# Mutational analysis of a minibinder against an AsnC family regulator

The target was an AsnC family transcriptional regulator from Alphaproteobacteria, possibly represented by a single domain. Its binding site combined an exposed β-strand with a neighbouring, largely hydrophobic helical surface.

Target sequence: MAERVGSSAASCWRRVRALEAGGVLGRTVRLVDRNQVGCPVDVICQVRLKSHEEQLGAAFERFVRHQPNILDCYSMSGDWDYLLRVVAADIADYEQFLMRVLLRHEAVATASSHFALSCVKSDTALPV

Starting sequence of the 69-residue binder: GSVERTFTDWRAVQPSIDLALAAYRGDEDAARELFARLGLGPNLEVRALVVEADKAGTFRFRLYYRPRN

Structure prediction before any mutation:
């Protein structure tokens, strides 16, 4: 029974491999409920750097890439230089990140923390 | 509506953050306590919560709210 439809399974695997070879598929990840893994605090944090010198921006971006609790970072137009999405276990944990990690960085002048009240929608899958 | 308070110690601002999050999740006692601490009347609900911090250790707490139906 399964062998008579085995071409569909092999076809699916071939299709996945073709997408990976073409660069369409990135790495595979599993989505988790952040409350179930101890990260119920979600903060949208806007950052203003001390100045607009290119080396400060490059240093900050390099620093962000190594921060596991920063899930997203966007370079912004307007009054703020960056927008971050930060997760934490609780408010005390977020304070530790804010004061001892983010504001401690030489490039950072100010941070504005917008505490997420709920997550209405968050998708990582592209519609295909 | 909105209200702003300035603090120089995170421990002073943290209770209001905790109450605002609890109030948004439906804790009526937290909502009552939060708005009383802010000098506001009853029957309000939380819309947004923002804390701005600088290297000097100044924290600007801003709470946005609306009337509860």
């Amino acid at each position: 029974m399964a062998e008579r439809v085995g071409s569909s399974a092999a076809s699916c695997w071939r299709r996945v491999r073709a997408l990976e070879a073409g660069g369409v598929l990135g790495r595979t990840v599993r989505l988790v409920d952040r409350n179930q893994v101890g990260c119920p605090v979600d903060v949208i944090c806007q950052v203003r750097l001390k100045s607009h010198e290119e080396q400060l921006g490059a240093a900050f971006e390099r620093f962000v890439r190594h921060q596991p609790n920063i899930l997203d970072c966007y370079s912004m137009s307007g009054d703020w230089d960056y927008l971050l999405r930060v997760v934490a276990a609780d408010i005390a944990d977020y304070e530790q990140f804010l004061m001892r990690v983010l504001l401690r960085h030489e490039a950072v002048a100010t941070a504005s923390s917008h505490f997420a009240l709920s997550c209405v929608k968050s998708d990582t899958a592209l519609p295909v | 509506g909105s209200v702003e308070r300035t603090f120089t110690d995170w421990r002073a601002v943290q209770p209001s953050i905790d109450l605002a999050l609890a109030a948004y999740r439906g804790d009526e006692d937290a909502a009552r306590e939060l708005f009383a601490r802010l000098g506001l009347g009853p029957n309000l609900e939380v819309r947004a919560l923002v804390v701005e911090a600088d290297k000097a250790g100044t924290f600007r707490f801003r709470l946005y709210y609306r009337p509860r139906n």

All structures and binding outcomes described here were computed, and none was measured.

In the starting complex, binder strand 2 paired with the target strand through backbone hydrogen bonds from L49, V51 and A53 to target F115, S113 and A111, respectively. On binder helix 1, W10, Q14, I17 and L21 gathered around target I91. Each candidate was derived from, and compared with, the best design up to that point, termed the parent sequence.

1. Variant R47L was predicted to be affinity-lowering. Arginine and leucine at this position in binder strand 2 both only grazed target L117, so the contacts did not explain the loss.

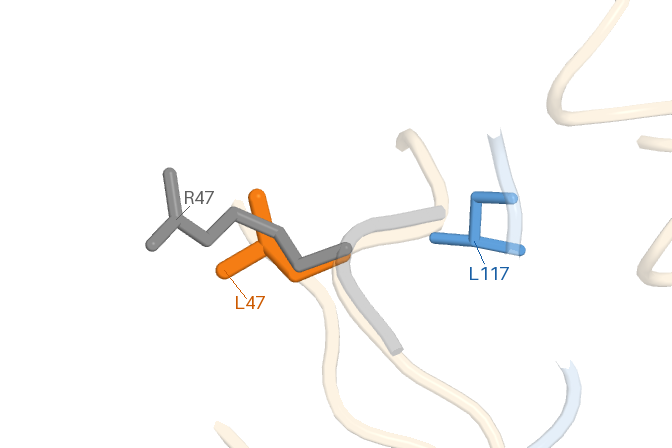
R47L is shown near target L117, with the old side chain in gray, the new one in orange and the target in blue. Throughout, dashed lines are the polar contacts of just the one model drawn; only those that persist from model to model count as bonds in the text.

2. With W10K, Y24V and A53L, the modelled binder appeared to bind far less tightly. In the parent, W10 of helix 1 lay against target I91, E95 and L98, binder Y24 met target L117 and S118, and binder A53 took part in the strand pairing. The variant could not be placed reliably on the target. Lysine plausibly suited the hydrophobic patch poorly, but the three effects could not be separated.

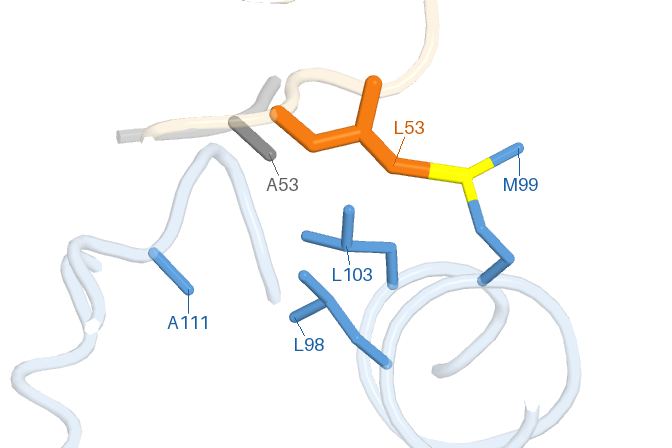
A53L is shown with target L98, M99, L103 and A111.

3. Of the parent sequence and the L21M variant, neither was predicted to be the better binder. Methionine in helix 1 rested against target I91 as leucine had, consistent with an exchange of similar nonpolar side chains. The parent was retained.

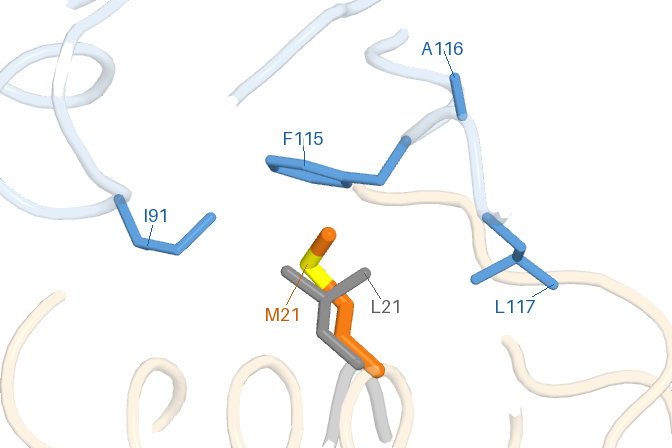
L21M is shown with target I91, F115, A116 and L117.

4. Were the binder to take on K55W, the expected result would be a loss of binding. This loop lysine had hydrogen-bonded to the backbone of target L103, H105 and V108, despite lying near the like charge of target K50. Tryptophan gave up those bonds, lying against target K50 and A109 and forming a backbone hydrogen bond to the latter. The lysine's bonds apparently outweighed any repulsion.

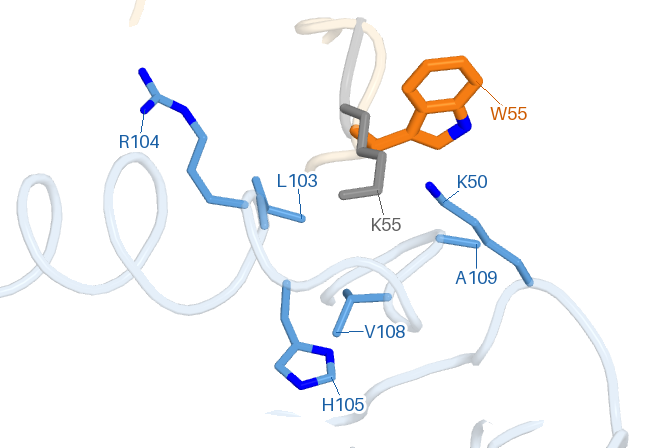
K55W is shown with target K50, L103, R104, H105, V108 and A109.

5. Y24I was predicted to weaken binding. Tyrosine in binder helix 1 had reached target L117 and S118, whereas isoleucine met only L117. Its β-branched shape, which helices accommodate less readily, may have mattered more than the lost contact.

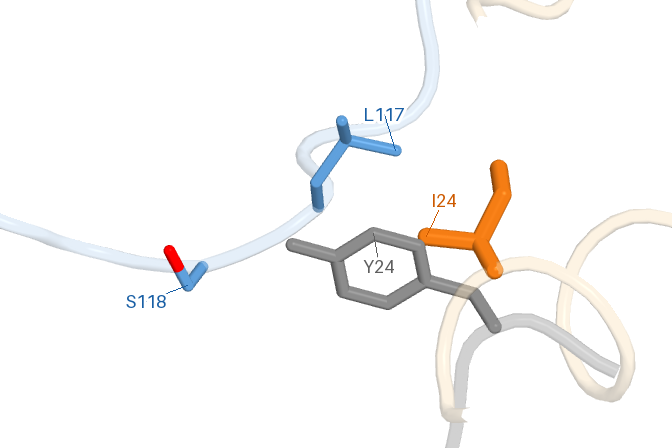
Y24I is shown with target L117 and S118.

6. The L49V variant's affinity was estimated to be higher than that of the parent sequence. Both residues in binder strand 2 formed a backbone hydrogen bond with target F115 and packed against it, so the contacts offered no explanation. Valine's compact nonpolar shape and preference for β-strands may have favoured the pairing. L49V was carried forward.

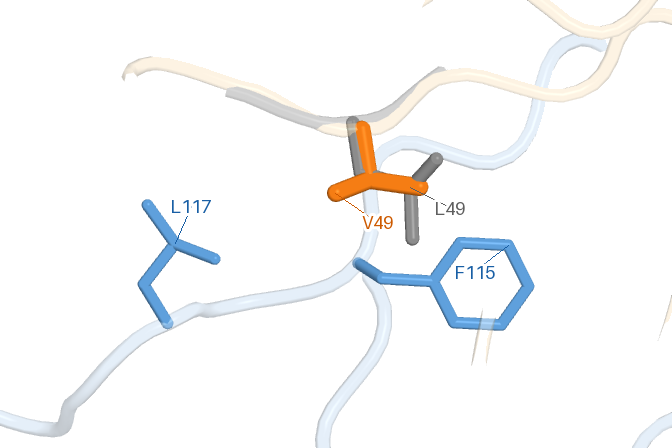
L49V is shown with target F115 and L117.

7. The variant combining W10V, L21Y and F59W was predicted to be strongly affinity-lowering. Binder W10 and L21 had both contacted target I91, while F59 in binder strand 3 lay on target M99. No dependable binding arrangement emerged for the variant. Shrinking one side chain and enlarging two may have spoiled the fit to the helical surface, although no single mutation could be blamed.

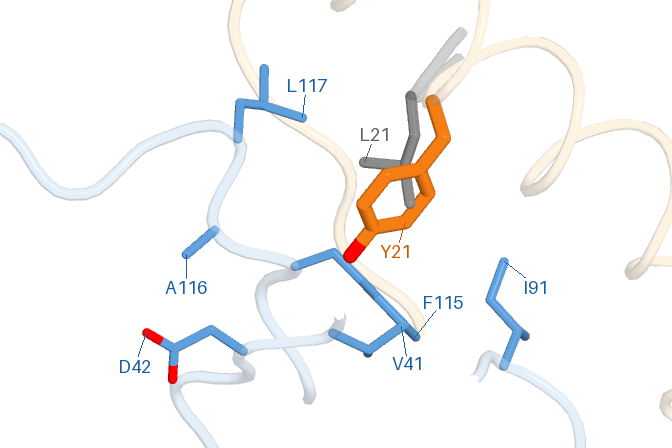
L21Y is shown with target V41, D42, I91, F115, A116 and L117.

8. With I17K, the binder was predicted to bind far less tightly. I17 in helix 1 had bridged target I91 and F115, linking the helical and strand portions of the site. The variant's position on the target was uncertain, and the cost of burying a charge between these hydrophobic residues was a likely cause.

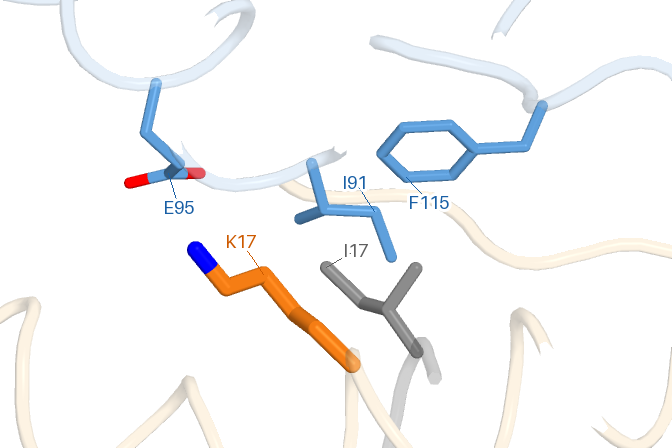
I17K is shown with target I91, E95 and F115.

9. Between the parent sequence and the L21R variant, the better predicted binder was the variant. Arginine preserved leucine's contact with target I91, presumably through its aliphatic portion. No new interaction accounted for the gain. L21R joined L49V in the parent sequence.

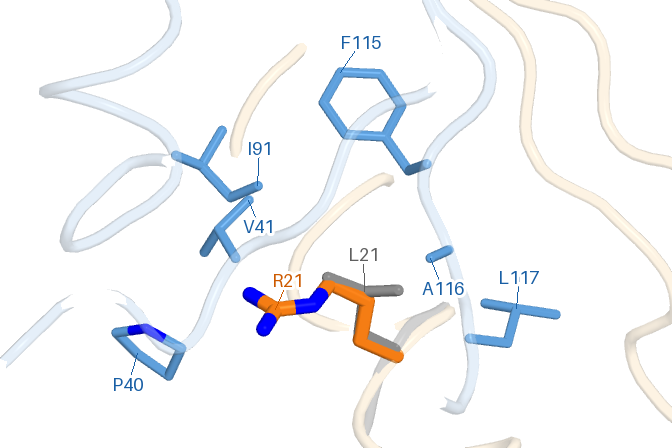
L21R is shown with target P40, V41, I91, F115, A116 and L117.

10. Were the binder to acquire R21L, Y24A and V49F, the computed result would be weaker binding. Binder positions 21 and 24 still contacted target I91 and L117, respectively, but F49 lay against target F115 without valine's backbone hydrogen bond. Elsewhere, binder R25 gained a hydrogen bond to the backbone of target L117, and binder Q14 lost contact with target A92. Disturbed strand pairing was a plausible cause, though V49F was not tested alone.

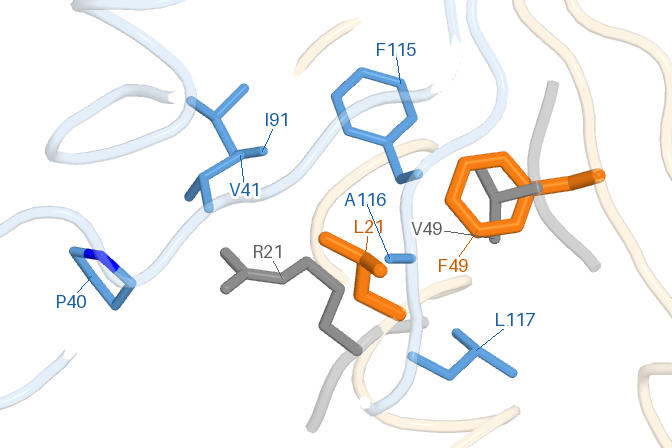
R21L and V49F are shown with target P40, V41, I91, F115, A116 and L117.

11. Y24A had essentially no effect on predicted binding. In this parent, the tyrosine packed only against target L117, and alanine kept that contact. The ring therefore seemed dispensable here, pointing to the other mutations, or their combination, as the source of the preceding loss. The parent kept Y24.

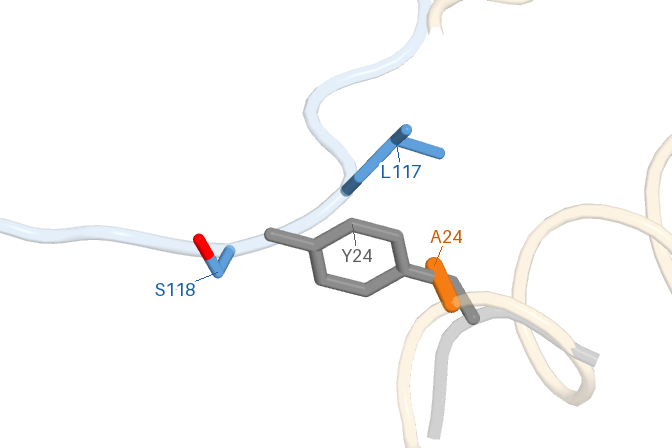
Y24A is shown with target L117 and S118.

12. The affinity of the variant bearing A12D, D18E and L19R was estimated to exceed that of the parent sequence. Within binder helix 1, positions 12 and 19 had no persistent target contact before or after, while the longer E18 settled against target I91, which D18 had only brushed. Binder R21 also gained a hydrogen bond to the backbone of target P40. Either contact, or the altered charges along the helix, could have contributed. All three mutations were carried forward.

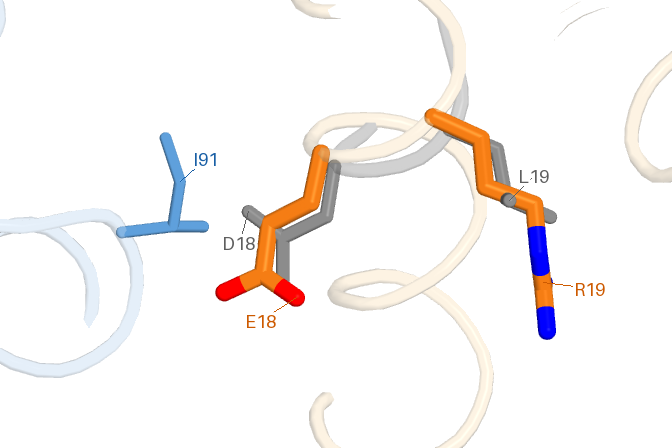
D18E and L19R are shown with target I91.

13. Variant E45R was predicted to be affinity-preserving. Neither residue at this position in binder strand 2 engaged the target consistently, which probably explained the tolerance of a charge reversal. The mutation was not adopted.

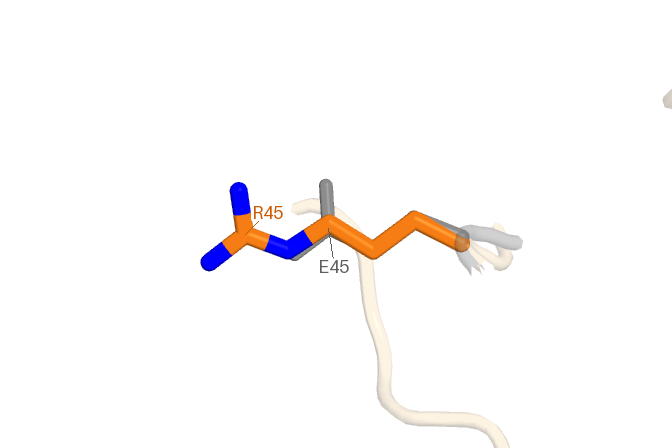
E45R is shown, with no target residue near enough to be drawn.

14. With R21L, the modelled binder appeared to bind about as tightly. Arginine's hydrogen bond to target P40 and packing on I91 gave way to glancing contacts with target I91, F115, A116 and L117, and binder W10 lost contact with target F115. The hydrogen bond thus seemed inessential, and arginine's earlier advantage may have depended on the surrounding sequence. The parent kept R21.

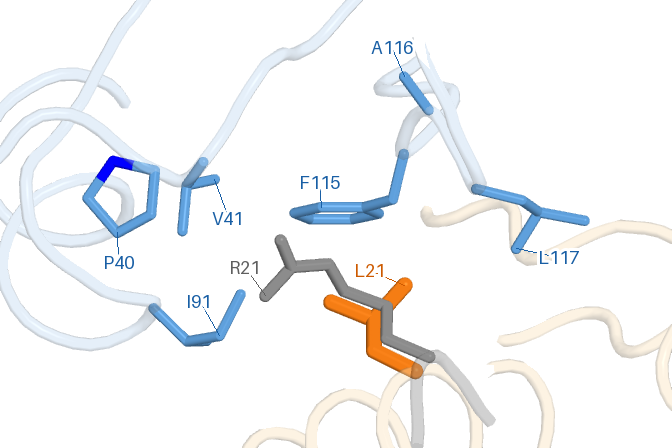
R21L is shown with target P40, V41, I91, F115, A116 and L117.

15. Of the parent sequence and the variant carrying A20T, V51L and D54E, the better predicted binder was the parent, by a wide margin. Binder L51 kept the backbone bond to target S113 but lost valine's packing on target F115. In helix 1, T20 lacked alanine's faint contact with target L117, while binder position 54 remained peripheral. Binder W10 also parted from target L98 and F115, and binder Q14 from target A92. New contacts from binder E52 and K55 to target T110 and A109, respectively, did not compensate. The interface appeared to have shifted, with no mutation isolated as the cause.

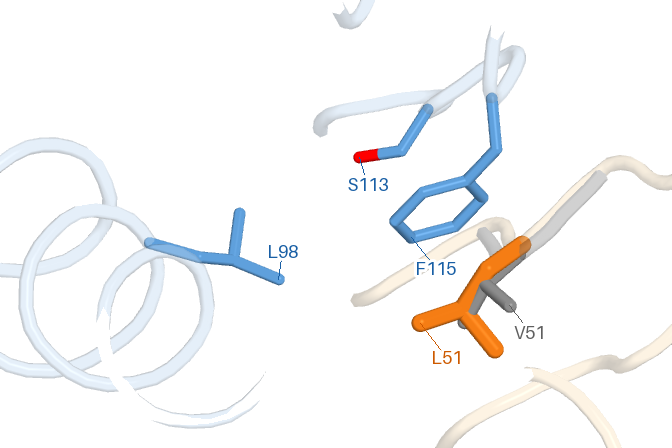
V51L is shown with target L98, S113 and F115.

16. Were the binder to take on V49N, the expected result would be a large loss of binding. Asparagine kept the backbone bond to target F115 and also packed against it, while the hydrogen bond from binder R21 moved from target P40 to A116. These contacts hardly explained so large a loss. A polar amide with low strand propensity was probably a poor neighbour for the aromatic ring.

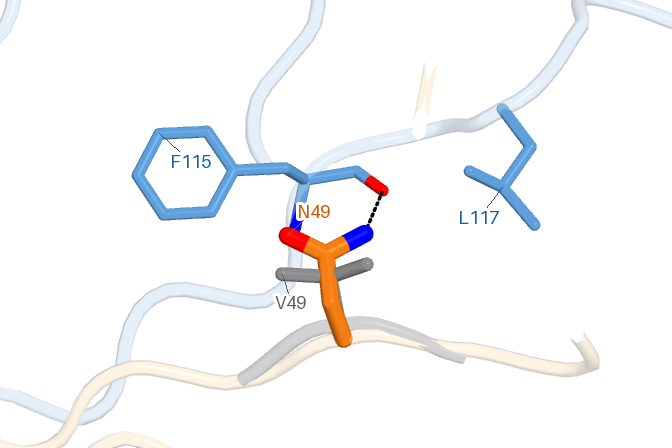
V49N is shown with target F115 and L117.

The best design was candidate 12, which carried A12D, D18E, L19R, L21R and L49V. It was predicted to bind far better than the starting design, and its interface was modelled with confidence.

Final sequence: GSVERTFTDWRDVQPSIERARAAYRGDEDAARELFARLGLGPNLEVRAVVVEADKAGTFRFRLYYRPRN

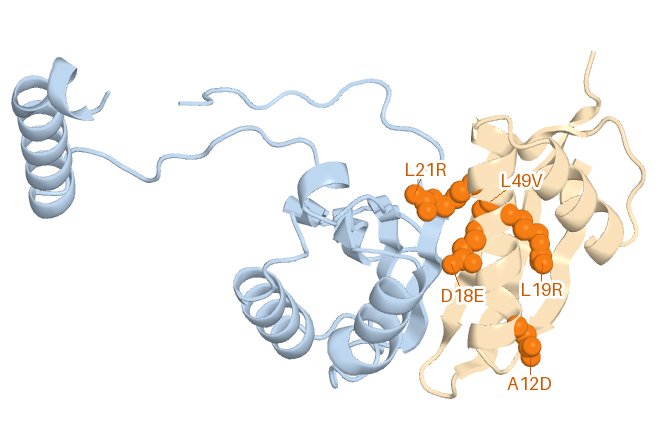
The final complex is shown with the target in pale blue, the binder in pale orange and the side chains that differ from the start as orange spheres.

Overall, the predictions favoured a binder strand pairing with target F115, S113 and A111, with valine at binder positions 49 and 51 and alanine retained at 53. Beside it, they favoured hydrophobic W10 and I17 against target I91 and F115, and a lysine at binder position 55 bonding to the target backbone. Binder F59 covered target M99 but, like W10, V51 and A53, was never varied alone. At the margin, binder position 21 accepted arginine or leucine, position 24 accepted tyrosine or alanine, and D12, E18 and R19 helped as a group. The predictions disfavoured lysine at binder position 17 and asparagine at 49 most strongly among single mutations, followed by isoleucine at 24, leucine at 47 and tryptophan at 55.